Substitutions in a minibinder against a DUF1896 domain-containing protein from Bacteroidales

Target sequence: MTQRKKEFSYYRLRLETYLKDYHPERLADEAFIRDRSDAAAEAYEDAFRQGYPVLEAGHIATEVLFVGLHFSPYYMLEQIIENEFANVVPPERAADFALRLLQSDTIRETIAKYEPGDDFDGSPEYDLLYTELTGVIALSYSKRTA

Starting binder, 68 residues: MIKLSEKYLKRFLRFAFIQLAKRYDKMSEEDKKKADELKEKAEKAKKDDDNENLQLYLMALYAIIRAA

Every structure and outcome described here was a computed prediction, and none was a laboratory measurement.

1. With Y62→Q, the binder's predicted affinity fell sharply below that of the parent, meaning the best design so far, here the starting sequence. Y62, in the binder's third helix, had hydrogen-bonded to target E132 and packed against E132, V136 and L139. The candidate could not be placed reliably on the target. Glutamine can form hydrogen bonds but lacks a broad nonpolar face, which suggested that covering V136 and L139 mattered.

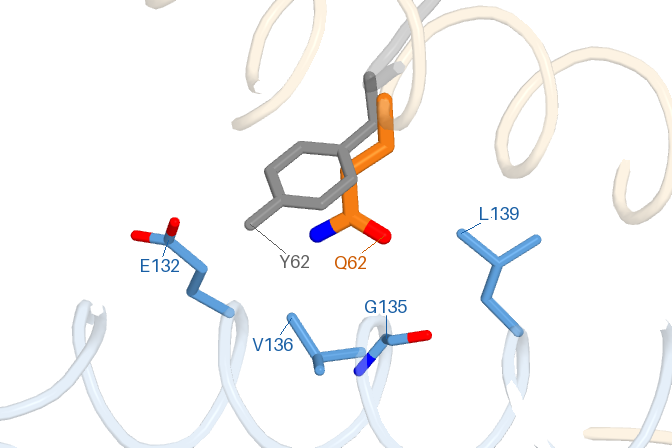
Y62→Q near target E132, G135, V136 and L139, with the old side chain in gray, the new one in orange and the target's residues in blue. These views use one predicted model apiece and draw its polar contacts as dashes; a bond that most other predictions lack is treated as absent in the text.

2. The Y62→H candidate was predicted to bind far less strongly than the parent. Histidine preserved a ring and a possible hydrogen-bond donor for target E132, yet no dependable binding mode emerged. Its ring is smaller and more polar than tyrosine's, and was presumably a poor match for the hydrophobic V136 and L139. Y62 was retained.

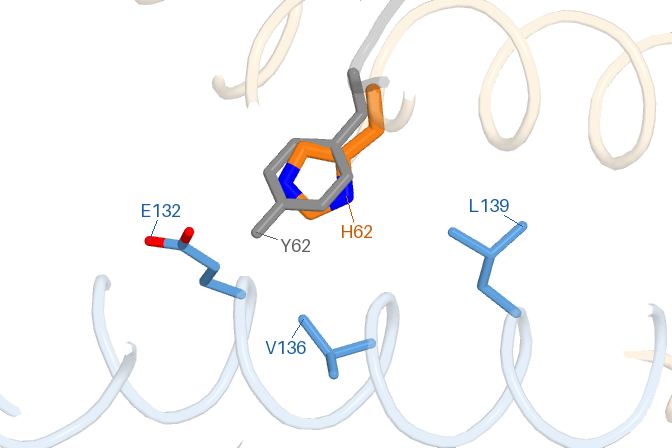
Y62→H beside target E132, V136 and L139.

3. One would have expected the M1→Q candidate to bind about as tightly as the parent. At the binder's N-terminus, methionine had only grazed target S142, whereas glutamine hydrogen-bonded to T145. Binder F12 and M59 also settled against target G135. These additions brought no clear benefit, perhaps because a hydrogen bond at an exposed chain end competes with water, and the substitution was not kept.

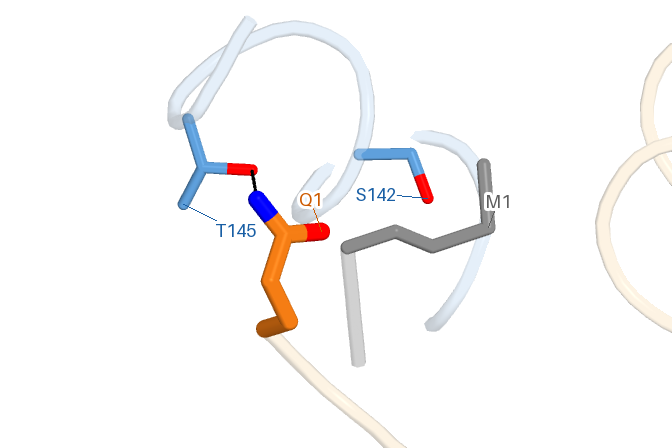
M1→Q with target S142 and T145.

4. When the binder carried R66→Y, its modelled affinity fell. R66, near the end of the third helix, had formed a salt bridge with target E132 and hydrogen bonds to T110 and the backbone of T106, although it also lay near the positive K113. The tyrosine candidate had no trustworthy pose. Losing arginine's charge and long polar reach apparently outweighed any relief from repulsion, so R66 stayed.

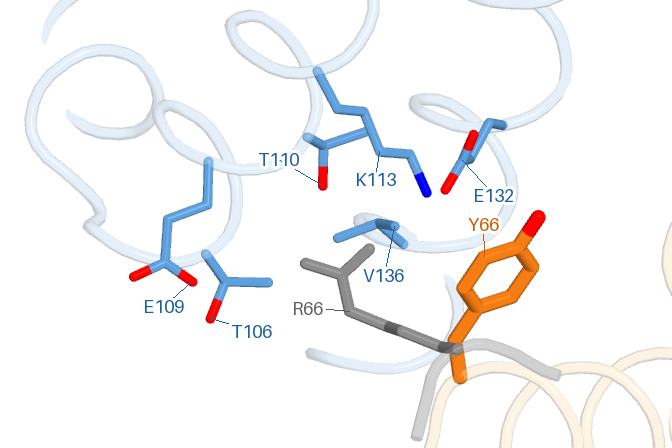
R66→Y among target T106, E109, T110, K113, E132 and V136.

5. The F12→T candidate was predicted to bind much more weakly. F12, in the binder's first helix, had made only glancing contact with target T131 and G135, yet without it the complex could not be modelled with confidence. So little contact did not explain the result. The ring may have supported the binder's own packing, and threonine, being small and β-branched, is also less suited to a helix.

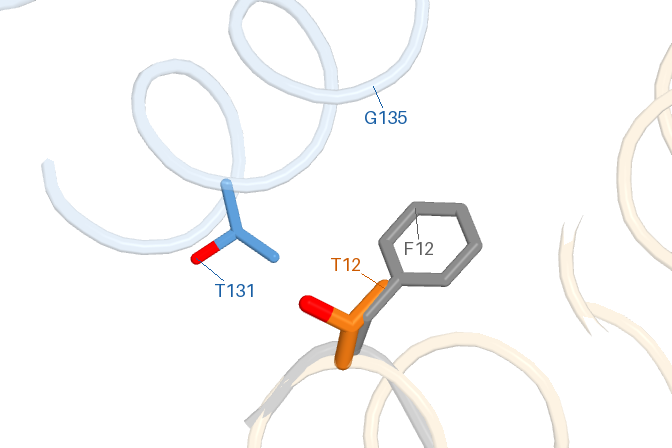
F12→T near target T131 and G135, with the candidate laid onto the parent's pose.

6. Compared with the parent, the F12→Y candidate was expected to bind far less tightly. The ring that had brushed target T131 and G135 remained, and only a hydroxyl was added, but the binder's position again became uncertain. Together with the threonine result, this suggested a snug, nonpolar site that accepted neither a small polar side chain nor a polar extension of the ring. F12 was retained.

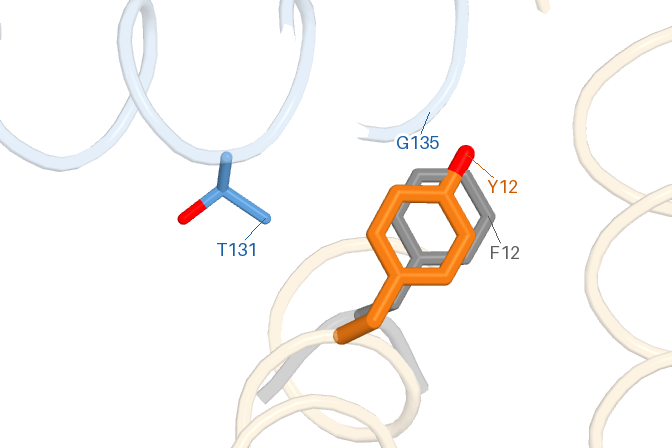
F12→Y beside target T131 and G135.

7. With M1→R, predicted affinity held roughly steady. The binder's first residue exchanged a faint contact with target S142 for equally faint ones with N87 and V88, and binder M59 gained packing on G135. Since methionine, glutamine and arginine performed alike, this position seemed to contribute little. The parent was unchanged.

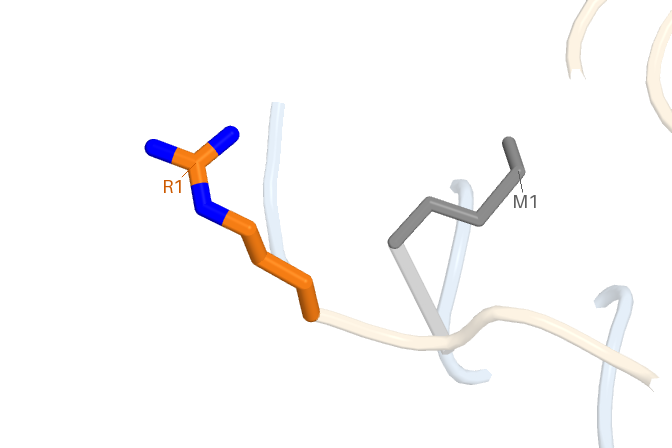
M1→R, with the parent laid onto the new pose and no target residue close enough to be drawn.

8. The Y62→F candidate was predicted to bind far more strongly, and it became the parent. Removing the hydroxyl abolished the hydrogen bond to target E132, and the ring now packed on E132, G135 and V136 instead of E132, V136 and L139. Binder F12 gained packing on G135, and M59 on A138, while R66 lost its hydrogen bond to T110 and moved away from K113. A wholly nonpolar ring may have seated better against this target helix, where G135, having no side chain, leaves room for a close approach.

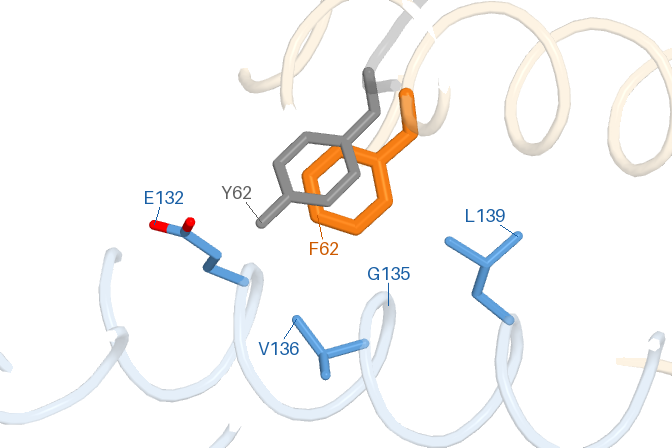
Y62→F against target E132, G135, V136 and L139.

9. On the new parent, which carried F62, one would have expected F12→Y to weaken binding greatly. Binder F12 now rested on target G135, and replacing it with tyrosine once more left no reliable pose. The same outcome in both backgrounds strengthened the inference that the hydroxyl lacked either room or a polar partner. The substitution was discarded.

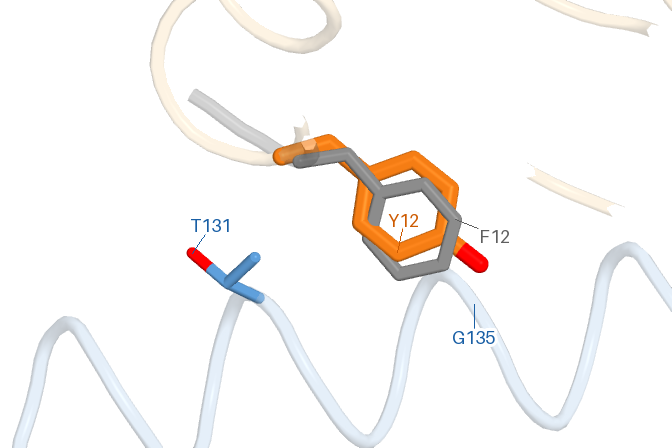
F12→Y in the F62 background, near target T131 and G135.

10. When the binder carried F62→R, its computed affinity dropped steeply. Phenylalanine had lain on target E132, G135 and V136. Arginine could in principle have paired with the carboxylate of E132, but no convincing complex was found. A flexible, charged side chain probably could not replace a ring on this largely nonpolar patch, whatever the charge nearby. F62 stayed.

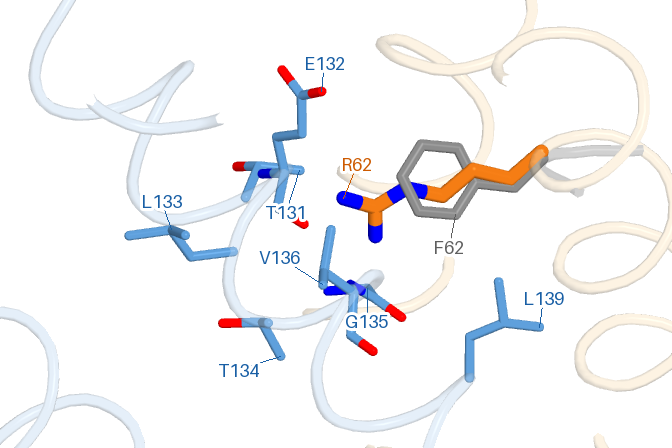
F62→R along target residues T131 to V136 and L139, with the candidate laid onto the parent's pose.

11. The M59→T candidate was predicted to bind less strongly than the parent. M59, about one turn before F62 in the binder's third helix, had packed on target A138 and L139. Threonine kept the contact with L139 but lost A138. The shorter, more polar side chain appeared to cover the hydrophobic surface incompletely, and methionine was retained.

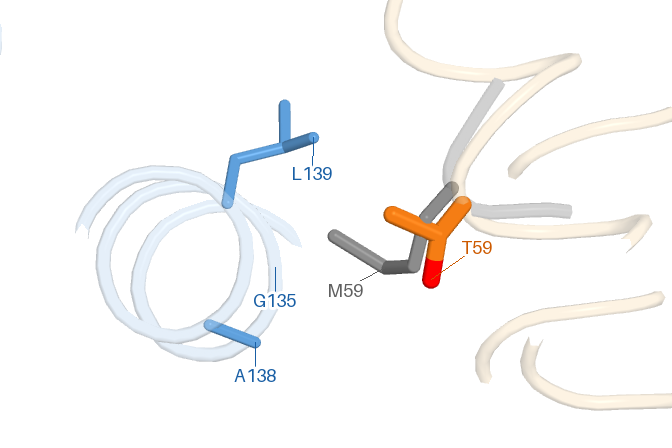
M59→T facing target G135, A138 and L139.

12. The I2→E candidate was expected to bind far more weakly than the parent. I2, in the binder's N-terminal loop, had nestled against target F85, V88 and Y141, and with glutamate the binding mode was no longer well defined. Burying a carboxylate among these hydrophobic side chains would be costly, and the nearby target E84 may have added repulsion. The substitution was not carried forward.

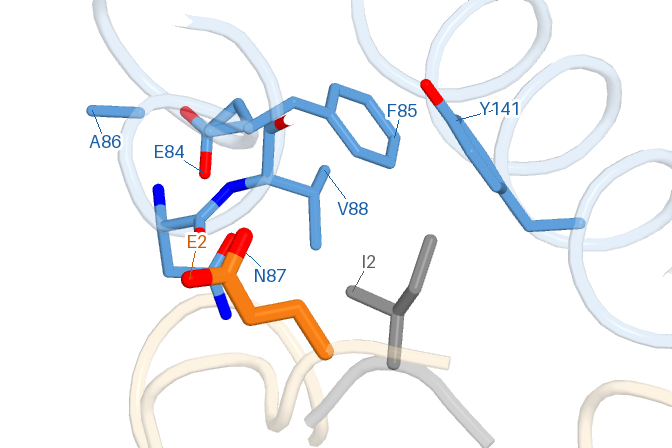
I2→E near target residues E84 to V88 and Y141, with the candidate laid onto the parent's pose.

13. With Y8→F, predicted affinity rose, and this candidate, carrying F8 and F62, became the parent. Y8, in the binder's first helix, had hydrogen-bonded to the target backbone at T131 and G135 and packed on T131 and T134. Phenylalanine gave up the hydrogen bonding, kept the packing and added contact with E84. Binder F62 also reached L139, although R66 again lay close to the like-charged K113. Backbone groups within a helix already have partners, so the hydroxyl may have earned less than it cost to remove from water.

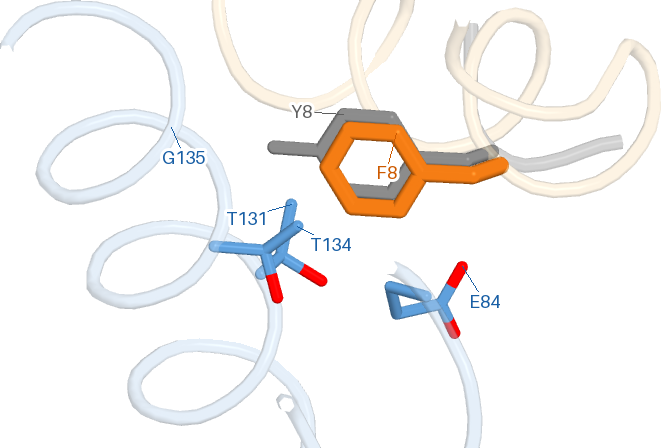
Y8→F with target E84, T131, T134 and G135.

14. The M59→W candidate was predicted to bind much less strongly. Where methionine had covered target A138 and L139, tryptophan lay on G135 and A138. Binder F12 gained contact with T131, but F62 lost L139, F8 lost E84, and the backbone of K3 lost its hydrogen bond to N87. Such scattered changes suggested that the bulky ring had shifted the binder. With threonine apparently too short and tryptophan too large, M59 remained.

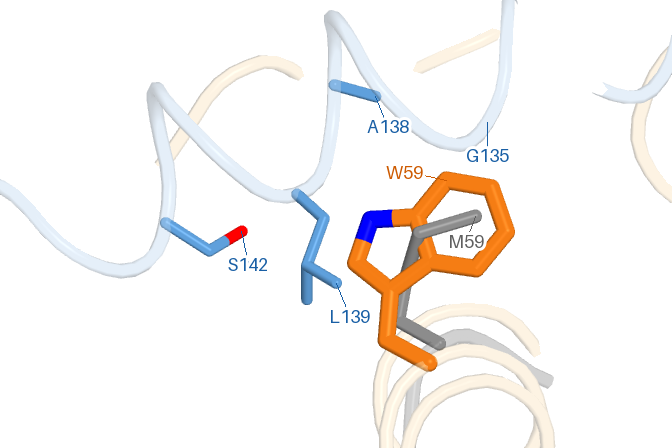
M59→W near target G135, A138, L139 and S142.

15. One would have expected the L4→G candidate to bind far less tightly than the parent. L4, in the binder's N-terminal loop, had packed on target F85, whereas glycine made no lasting contact. The loop rearranged: I2 left V88 and Y141 for T134 and A138, and the K3 backbone hydrogen-bonded to the backbone of E84 instead of to N87. Leucine therefore seemed both to cover F85 and to hold its neighbours in place, which flexible glycine could not do. L4 was kept.

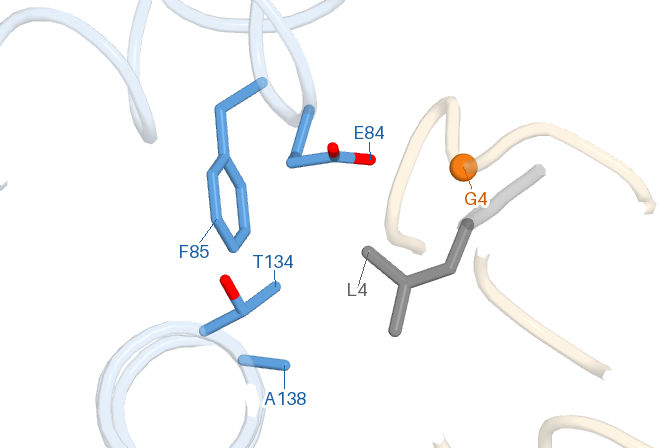
L4→G near target E84, F85, T134 and A138.

16. When the binder carried Q19→E, its modelled affinity stayed about level. Neither side chain at this first-helix position touched the target consistently, so the added negative charge had no evident partner. Binder F8 lost its packing on target E84, and F62 on L139, with no clear penalty, suggesting that these contacts were marginal. The parent was retained.

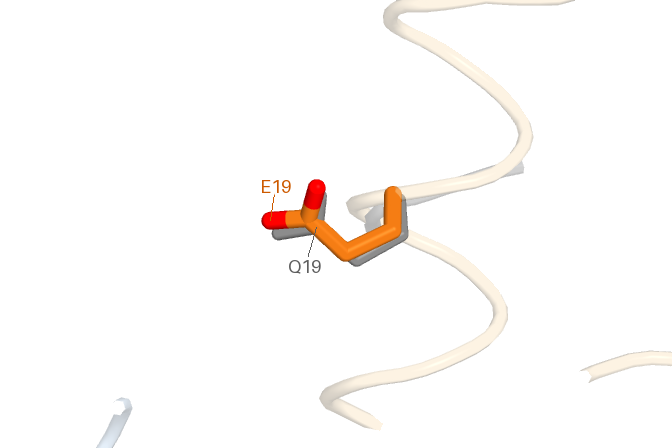
Q19→E, with no target residue close enough to be drawn.

17. The F62→H candidate was predicted to bind far less strongly and was not adopted. Histidine hydrogen-bonded to target E132 and packed against it, but lost phenylalanine's contacts with G135, V136 and L139. Binder L4 gained A138, while F8 lost E84 and the K3 backbone lost its bond to N87. In agreement with the other substitutions at position 62, a bond to E132 appeared to be worth less than nonpolar coverage.

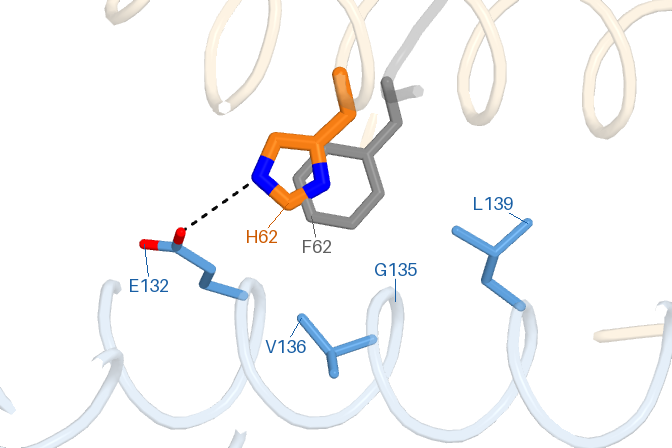
F62→H beside target E132, G135, V136 and L139.

The best design overall was candidate 13, which carried Y8→F + Y62→F. Its interface was modelled with confidence, and it was predicted to bind far more strongly than the starting binder.

Final sequence: MIKLSEKFLKRFLRFAFIQLAKRYDKMSEEDKKKADELKEKAEKAKKDDDNENLQLYLMALFAIIRAA

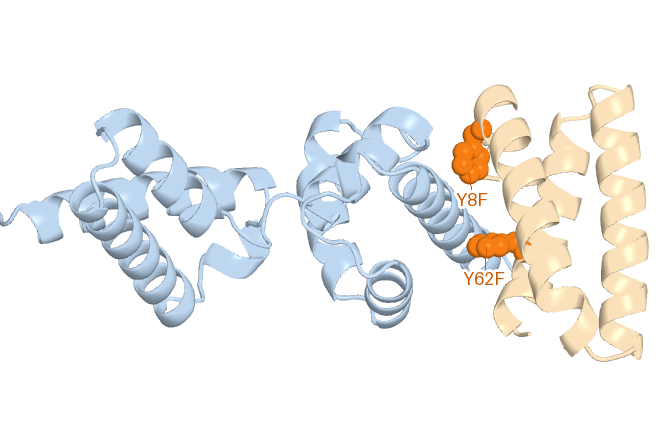
The whole final complex, with the target in pale blue, the binder in pale orange and the side chains changed by Y8→F + Y62→F as orange spheres.

The predictions favored a binder that laid nonpolar side chains along the target helix running through T131, G135 and L139. Phenylalanine was the preferred residue among those tried at binder positions 8, 12 and 62, with F8 on T131 and T134, F12 on G135, and F62 across E132, G135, V136 and L139. Position 59 called for a flexible hydrophobic side chain of medium size, such as methionine, over A138 and L139. In the N-terminal loop, the aliphatic I2 and L4 covered the target patch formed by F85, V88 and Y141.

Among polar residues, the models favored arginine over tyrosine at position 66, where in the final design it formed a salt bridge with target E132 and a hydrogen bond to T110. Binder F15 packed on L128, T131 and E132, and R11 hydrogen-bonded to T131, but neither was varied. Positions 1 and 19 tolerated the substitutions tried. The predictions argued against hydroxyls on the three tested rings, polar or charged replacements at positions 12 and 62, a negative charge at position 2, glycine at position 4, and a much shorter or bulkier residue at position 59.